User: The target is a DUF930 domain-containing protein from Hyphomicrobiales.

Target sequence: MVKPSRMLSEKVLDDPRSQDARKELSALAPADQVAQLCGLEAMAQVGAWSKDLLPDRVVAYAMTDPKMVGNAFSADGAALHSKREWYQLKFKCELSPDHKKVAAFEFLVGEPIPKKDWVEHSLSDEDGSLD

Starting nanobody, numbered sequentially along the chain: QVQLVESGGGMVQPGGSLRLSCAASGFTLEYATMSWVRRAPGKGPEWVSVIFRWFGIKSYADSVEGRFTISRDNAKNTLYLQMNSLKPEDTALYYCARDNLLDEDPFDYWGQGTQVTVSS

Reply: All structures and effects described here are computed predictions, with no binding measurements behind them.

User: What does F55Y do in the binder's CDR2?

Reply: Phe55 rests against target Gln36 and Met43, and its backbone hydrogen-bonds to that of Asp56. With tyrosine, predicted affinity is much higher. Tyr55 keeps the Met43 and Asp56 contacts, trades Gln36 for Arg57, and hydrogen-bonds to the target's Val58 backbone. A ring with a polar tip probably suits this mix of greasy and polar surface. This variant becomes the reference, the design on which further substitutions are made and judged.

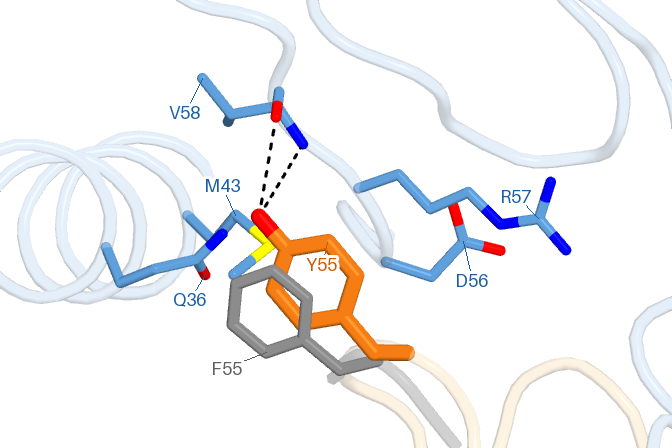
F55Y, with the old side chain gray, the new one orange, and target Gln36, Met43, Asp56, Arg57 and Val58 blue. The close-ups each come from a single predicted structure, whose polar contacts are dashed; the description keeps to bonds found in a majority of the models.

User: And L101F in CDR3?

Reply: Leu101 touches target Asp15 and Arg17. The substitution is predicted to be advantageous and joins the reference. Phe101 holds both contacts and also reaches target Val12. The larger ring plausibly buries more hydrophobic surface, outweighing two losses: binder Trp54's hydrogen bond to the target's Pro55 backbone, and binder Pro106's contact with Arg17.

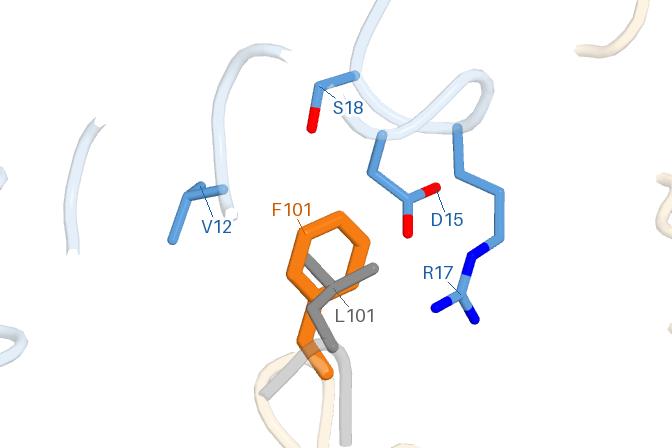
L101F beside target Val12, Asp15 and Arg17.

User: What about E30R with L102G?

Reply: Glu30 forms a salt bridge with target Arg84, while Leu102 lies against target Lys11 and Val12 and hydrogen-bonds to Lys11 through its backbone. This variant is expected to be a much weaker binder, so the reference stays. Arg30 finds salt bridges with target Asp56 and Asp127, but Gly102 only grazes Lys11, and binder Lys58 loses its salt bridge to target Asp131. Losing leucine's packing and loosening the loop may be costly, though the charge reversal could also contribute.

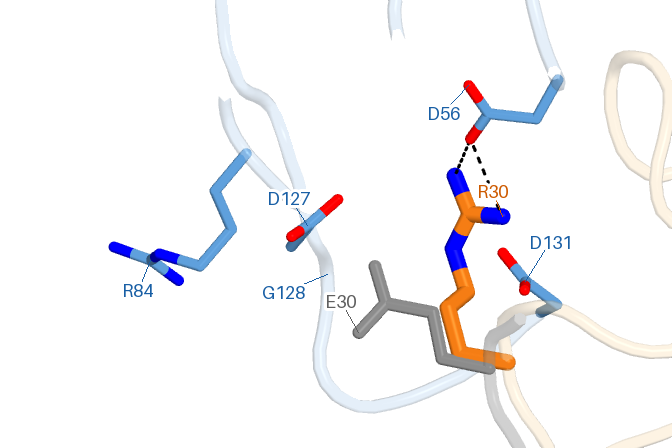
E30R among target Asp56, Arg84 and Asp127.

User: How do F52L and I57L fare together?

Reply: Both old residues make only glancing contact, Phe52 with target Arg17 and Ser18, and Ile57 with target Ala21. The variant is a better predicted binder, and both substitutions are carried forward. Leu52 remains peripheral, while Leu57 settles against Ala21. Binder Ser59 trades a hydrogen bond to target Asp20 for bonds to the Asp20 and Ala21 backbones, and binder Phe101's backbone bonds to Arg17, although Tyr55 loses its bond to target Val58. The loop may sit more snugly on this helix, but neither leucine can be credited alone.

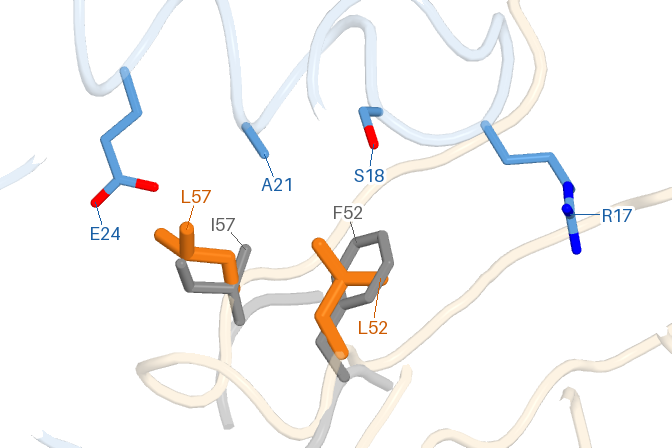
F52L and I57L near target Arg17, Ser18, Ala21 and Glu24.

User: What happens with Y31A in CDR1?

Reply: Tyr31 leans on target Leu54 and Lys83. Predicted affinity is lower with alanine, which reaches only Leu54. Binder Glu30 also loses its salt bridge to target Arg84, and binder Arg53 its contact with Leu54, suggesting that the ring supports its neighbours as well as covering the target.

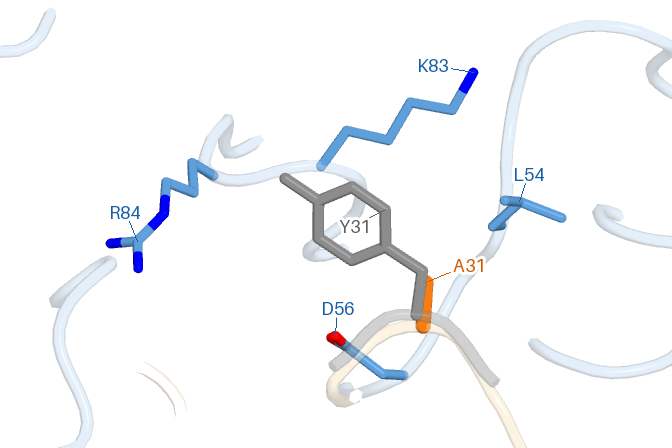
Y31A with target Leu54, Lys83 and Arg84.

User: And Y55F combined with S59T?

Reply: In the reference, Tyr55 contacts target Gln36, Met43 and Arg57, and Ser59 hydrogen-bonds to the target backbone at Arg17, Asp20 and Ala21. The pair is predicted to be damaging. Phe55 touches target Leu40 in place of Arg57, and Thr59 contacts residues 17 to 20 of the target but keeps only the Arg17 bond. Removing the tyrosine hydroxyl reverses an earlier gain and probably hurts, while threonine's share is unresolved.

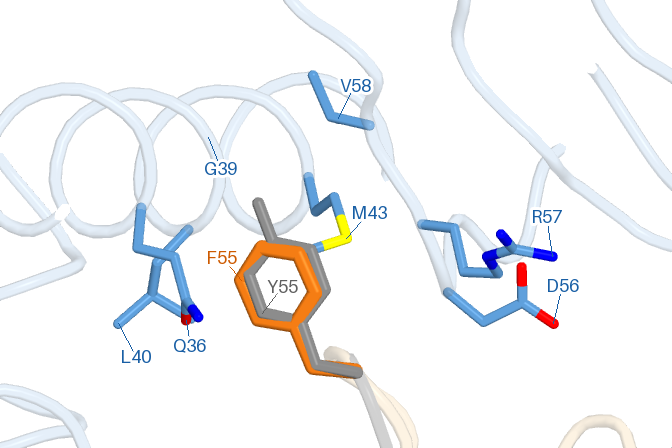
Y55F amid target Gln36, Leu40, Met43 and Arg57.

User: What do Y31W and F101H do together?

Reply: Tyr31 sits against target Leu54 and Lys83, and Phe101 covers target Val12, Asp15 and Arg17. The result is a far poorer predicted binder. Trp31 retains both partners, whereas His101 loses Val12 and the backbone hydrogen bond to Arg17. A smaller, more polar ring may serve the valine badly, but the bulkier tryptophan could share the blame.

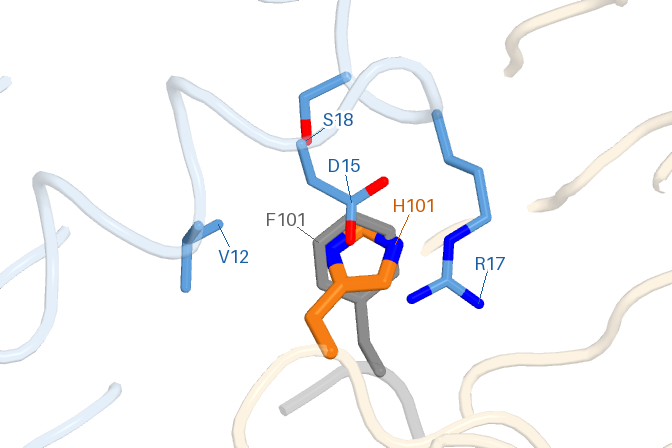
F101H next to target Val12, Asp15 and Arg17.

User: What about Y31L alone?

Reply: This replaces the ring lying on target Leu54 and Lys83, and predicted affinity is lower. Leu31 still touches both, but binder Arg53 loses its contact with Leu54, as it does with alanine. New framework contacts with target Asp131 do not compensate. Hydrophobicity alone seems insufficient here, and tyrosine's flat shape or hydroxyl may matter.

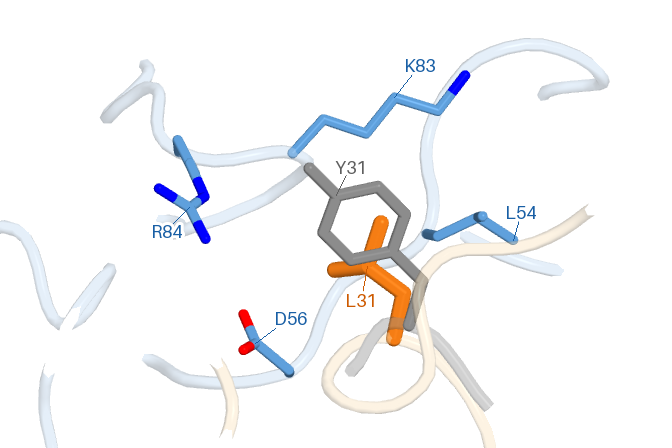
Y31L beside target Leu54, Lys83 and Arg84.

User: How does D99Q in CDR3 turn out?

Reply: Asp99 makes a salt bridge with target Arg17. The substitution is predicted to be severely damaging. The variant cannot be placed reliably on the target, so its contacts are unknown. Glutamine is longer and uncharged, and the likely inference is that the charge pair helps anchor the binder.

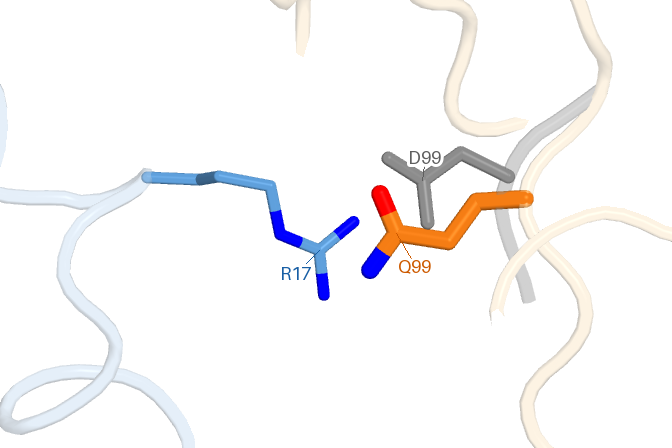
D99Q and target Arg17, with the variant laid onto the reference's pose.

User: And Y55Q?

Reply: Tyr55 lies against target Gln36, Met43 and Arg57 and pairs with the Asp56 backbone. The glutamine variant is expected to be a weaker binder. Gln55 keeps Met43 and the backbone pairing and hydrogen-bonds to Gln36, but loses Arg57. Binder Arg53 also lets go of target Pro55 and Asp56. Apparently a polar tip cannot replace the ring's broad surface.

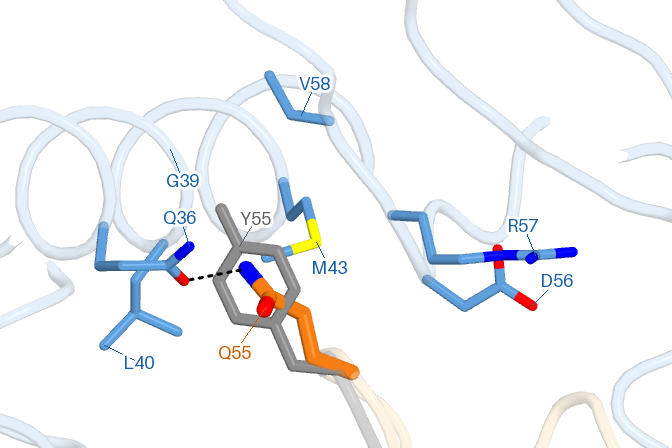
Y55Q among target Gln36, Met43, Asp56 and Arg57.

User: What comes of I51N plus L57H?

Reply: Ile51 has no consistent contact with the target, and Leu57 rests on target Ala21. Together the substitutions give a poorer predicted binder. His57 keeps Ala21 and adds a hydrogen bond to target Glu24, Asn51 finds no steady partner, and binder Ser59 loses its bond to Ala21. These contacts do not clearly explain the decline. Asparagine might disturb the nanobody's own packing, but its effect is not isolated.

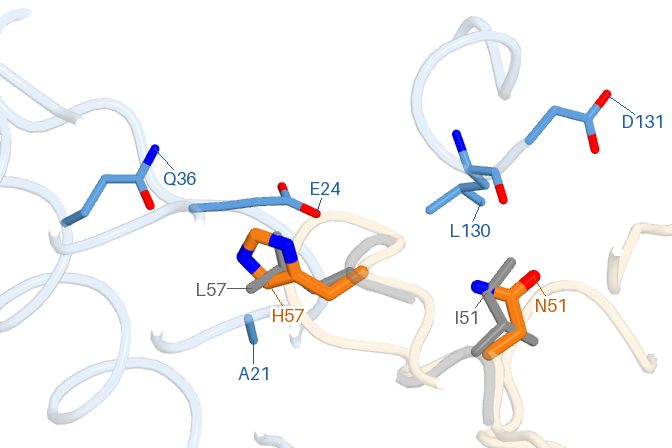
I51N and L57H with target Ala21, Glu24, Leu130 and Asp131.

User: What does L57Q do by itself?

Reply: Leu57's partner is target Ala21. Glutamine is predicted to be tolerated, with no clear gain, so the reference keeps leucine. Gln57 still touches Ala21 and hydrogen-bonds to target Glu24, while binder Ser59 loses its Ala21 bond. The position seems able to take a polar side chain that preserves the packing.

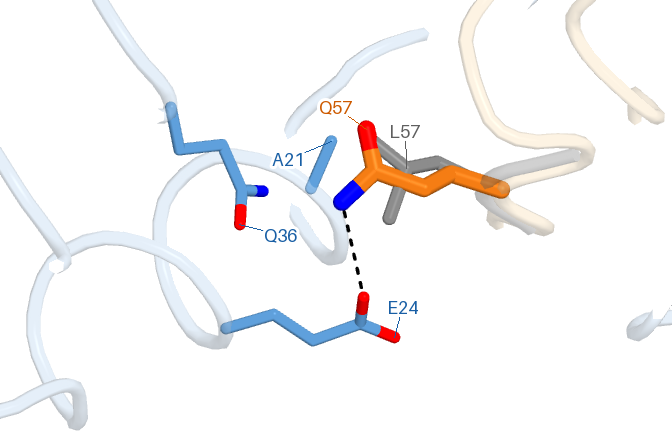
L57Q near target Ala21, Glu24 and Gln36.

User: How about Y55F with L102Y?

Reply: Tyr55 meets target Gln36, Met43 and Arg57, and Leu102 meets target Lys11 and Val12. Predicted affinity is much lower, and the modelled complex is too uncertain to read contacts from. Phenylalanine is already the less favored ring at binder position 55, and a bulky tyrosine at 102 may add to the cost.

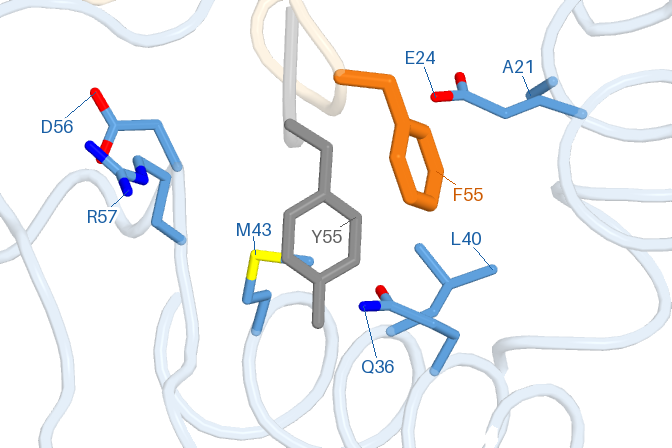
Y55F with target Gln36, Leu40, Met43 and Arg57.

User: And W54Y with L102F?

Reply: Trp54 sits on a hydrophobic patch of target Val12, Leu40 and Met43, and Leu102 on Lys11 and Val12. This combination is predicted to be damaging. Both new rings keep those partners, with Tyr54 adding target Ala44 and Phe102 adding target Leu8. However, the backbones of binder residues 101 and 102 lose their hydrogen bonds to target Arg17 and Lys11. Touching more residues need not mean a better fit, and either substitution could be responsible.

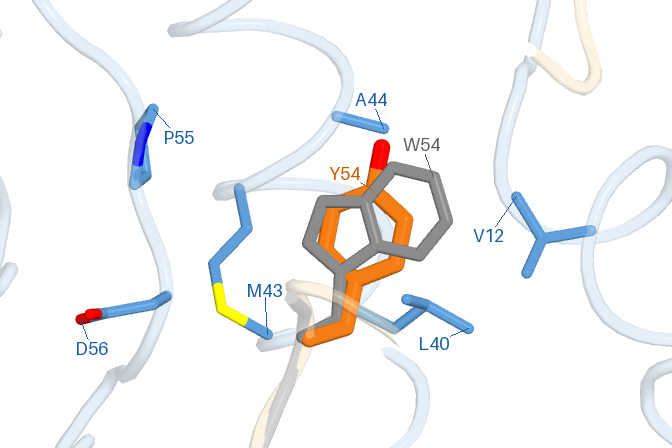
W54Y against target Val12, Leu40, Met43 and Ala44.

User: What is the effect of I51T?

Reply: Ile51 has no lasting partner on the target. Predicted affinity is essentially unchanged, and the reference stays. Thr51 likewise makes no steady contact. Binder Tyr55 gains a hydrogen bond to target Gln36, while binder Ser59 loses its bond to Ala21. Threonine is branched like isoleucine and may fill the same structural role.

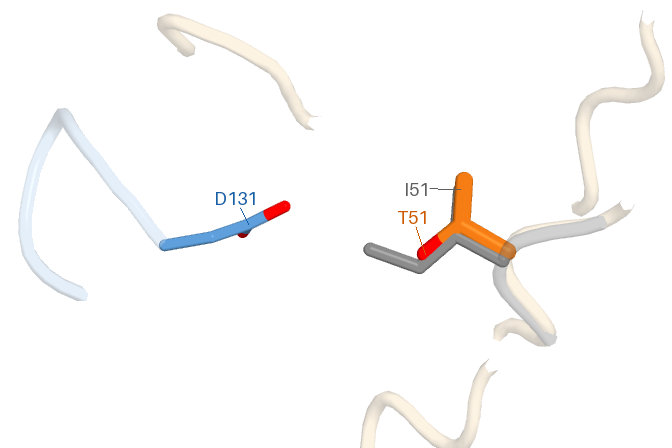
I51T shown with target Asp131.

User: And K58N?

Reply: Lys58 only brushes target Asp20, Ala21 and Asp131 in the reference. The substitution is predicted to be tolerated but is not carried forward. Asn58 skims Asp20 and Ala21, and binder Tyr55 gains a bond to the target's Gln36 backbone. With so little contact, there is probably little to lose.

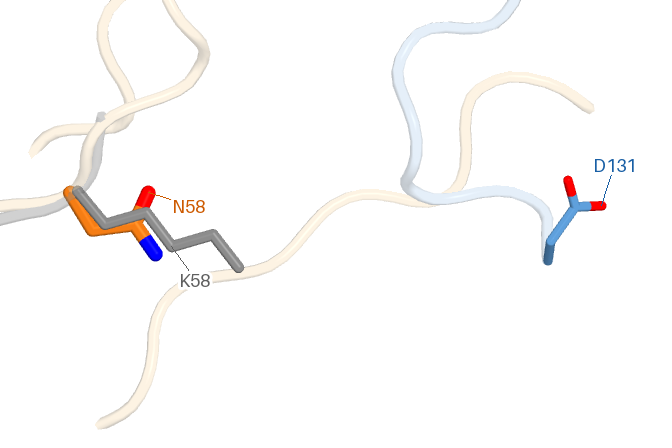
K58N shown with target Asp131.

User: What about L29V with L102F?

Reply: Leu29 makes no stable target contact, while Leu102 lies on target Lys11 and Val12. The variant is expected to be a weaker binder. Val29 also stays off the target, and Phe102 keeps its partners and its backbone bond to Lys11 while adding target Leu8. Binder Ser59 loses its bond to target Ala21, but tolerated variants lose that too, so the contacts leave the result unexplained. Both variants containing Phe102 fare worse, which casts suspicion on it without isolating it.

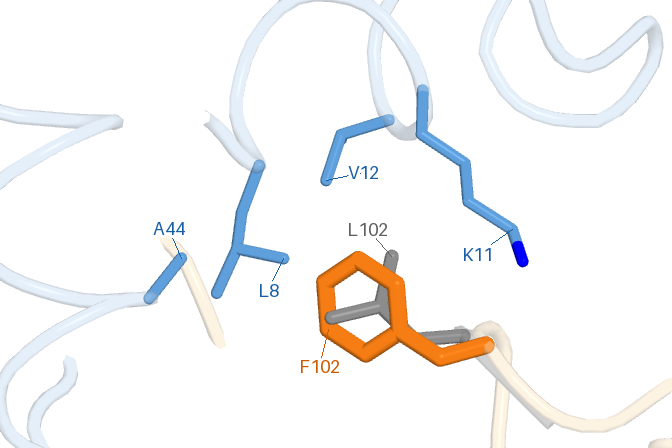
L102F beside target Leu8, Lys11 and Val12.

User: Which design is best overall?

Reply: The reference carrying F52L, F55Y, I57L and L101F ranks highest. It is a far better predicted binder than the start, and its interface is modelled with confidence.

Its sequence: QVQLVESGGGMVQPGGSLRLSCAASGFTLEYATMSWVRRAPGKGPEWVSVILRWYGLKSYADSVEGRFTISRDNAKNTLYLQMNSLKPEDTALYYCARDNFLDEDPFDYWGQGTQVTVSS

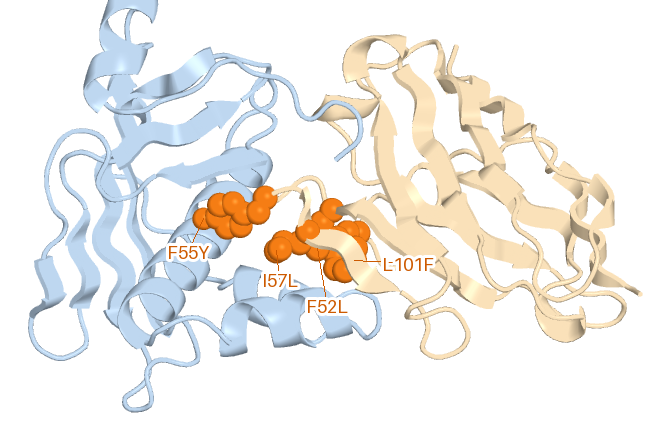
The whole complex, with the target pale blue, the binder pale orange and the side chains that differ from the start as orange spheres.

User: What does this target want from a binder?

Reply: The predictions favor aromatic side chains on its hydrophobic patches, supported by a charge pair and hydrogen bonds to its backbone. Single substitutions give the clearest evidence. Binder position 55 prefers tyrosine to phenylalanine or glutamine beside target Met43 and Arg57. Position 101 prefers phenylalanine to leucine, reaching target Val12. Position 99 favors aspartate opposite target Arg17, and position 31 favors tyrosine over target Leu54 and Lys83.

Paired substitutions give less certain support to the binder's Trp54 on the hydrophobic patch, a small Ser59 against the target backbone, Glu30 facing target Arg84, Leu102 on target Lys11 and Val12, and leucines at 52 and 57. There is more freedom at the margins, where I51T, L57Q and K58N are each tolerated.

The predictions argue against neutralizing the binder's Asp99, removing the rings at 31 or 55, or dropping the hydroxyl at 55. More tentatively, they disfavor histidine at 101 and either glycine or an aromatic ring at 102.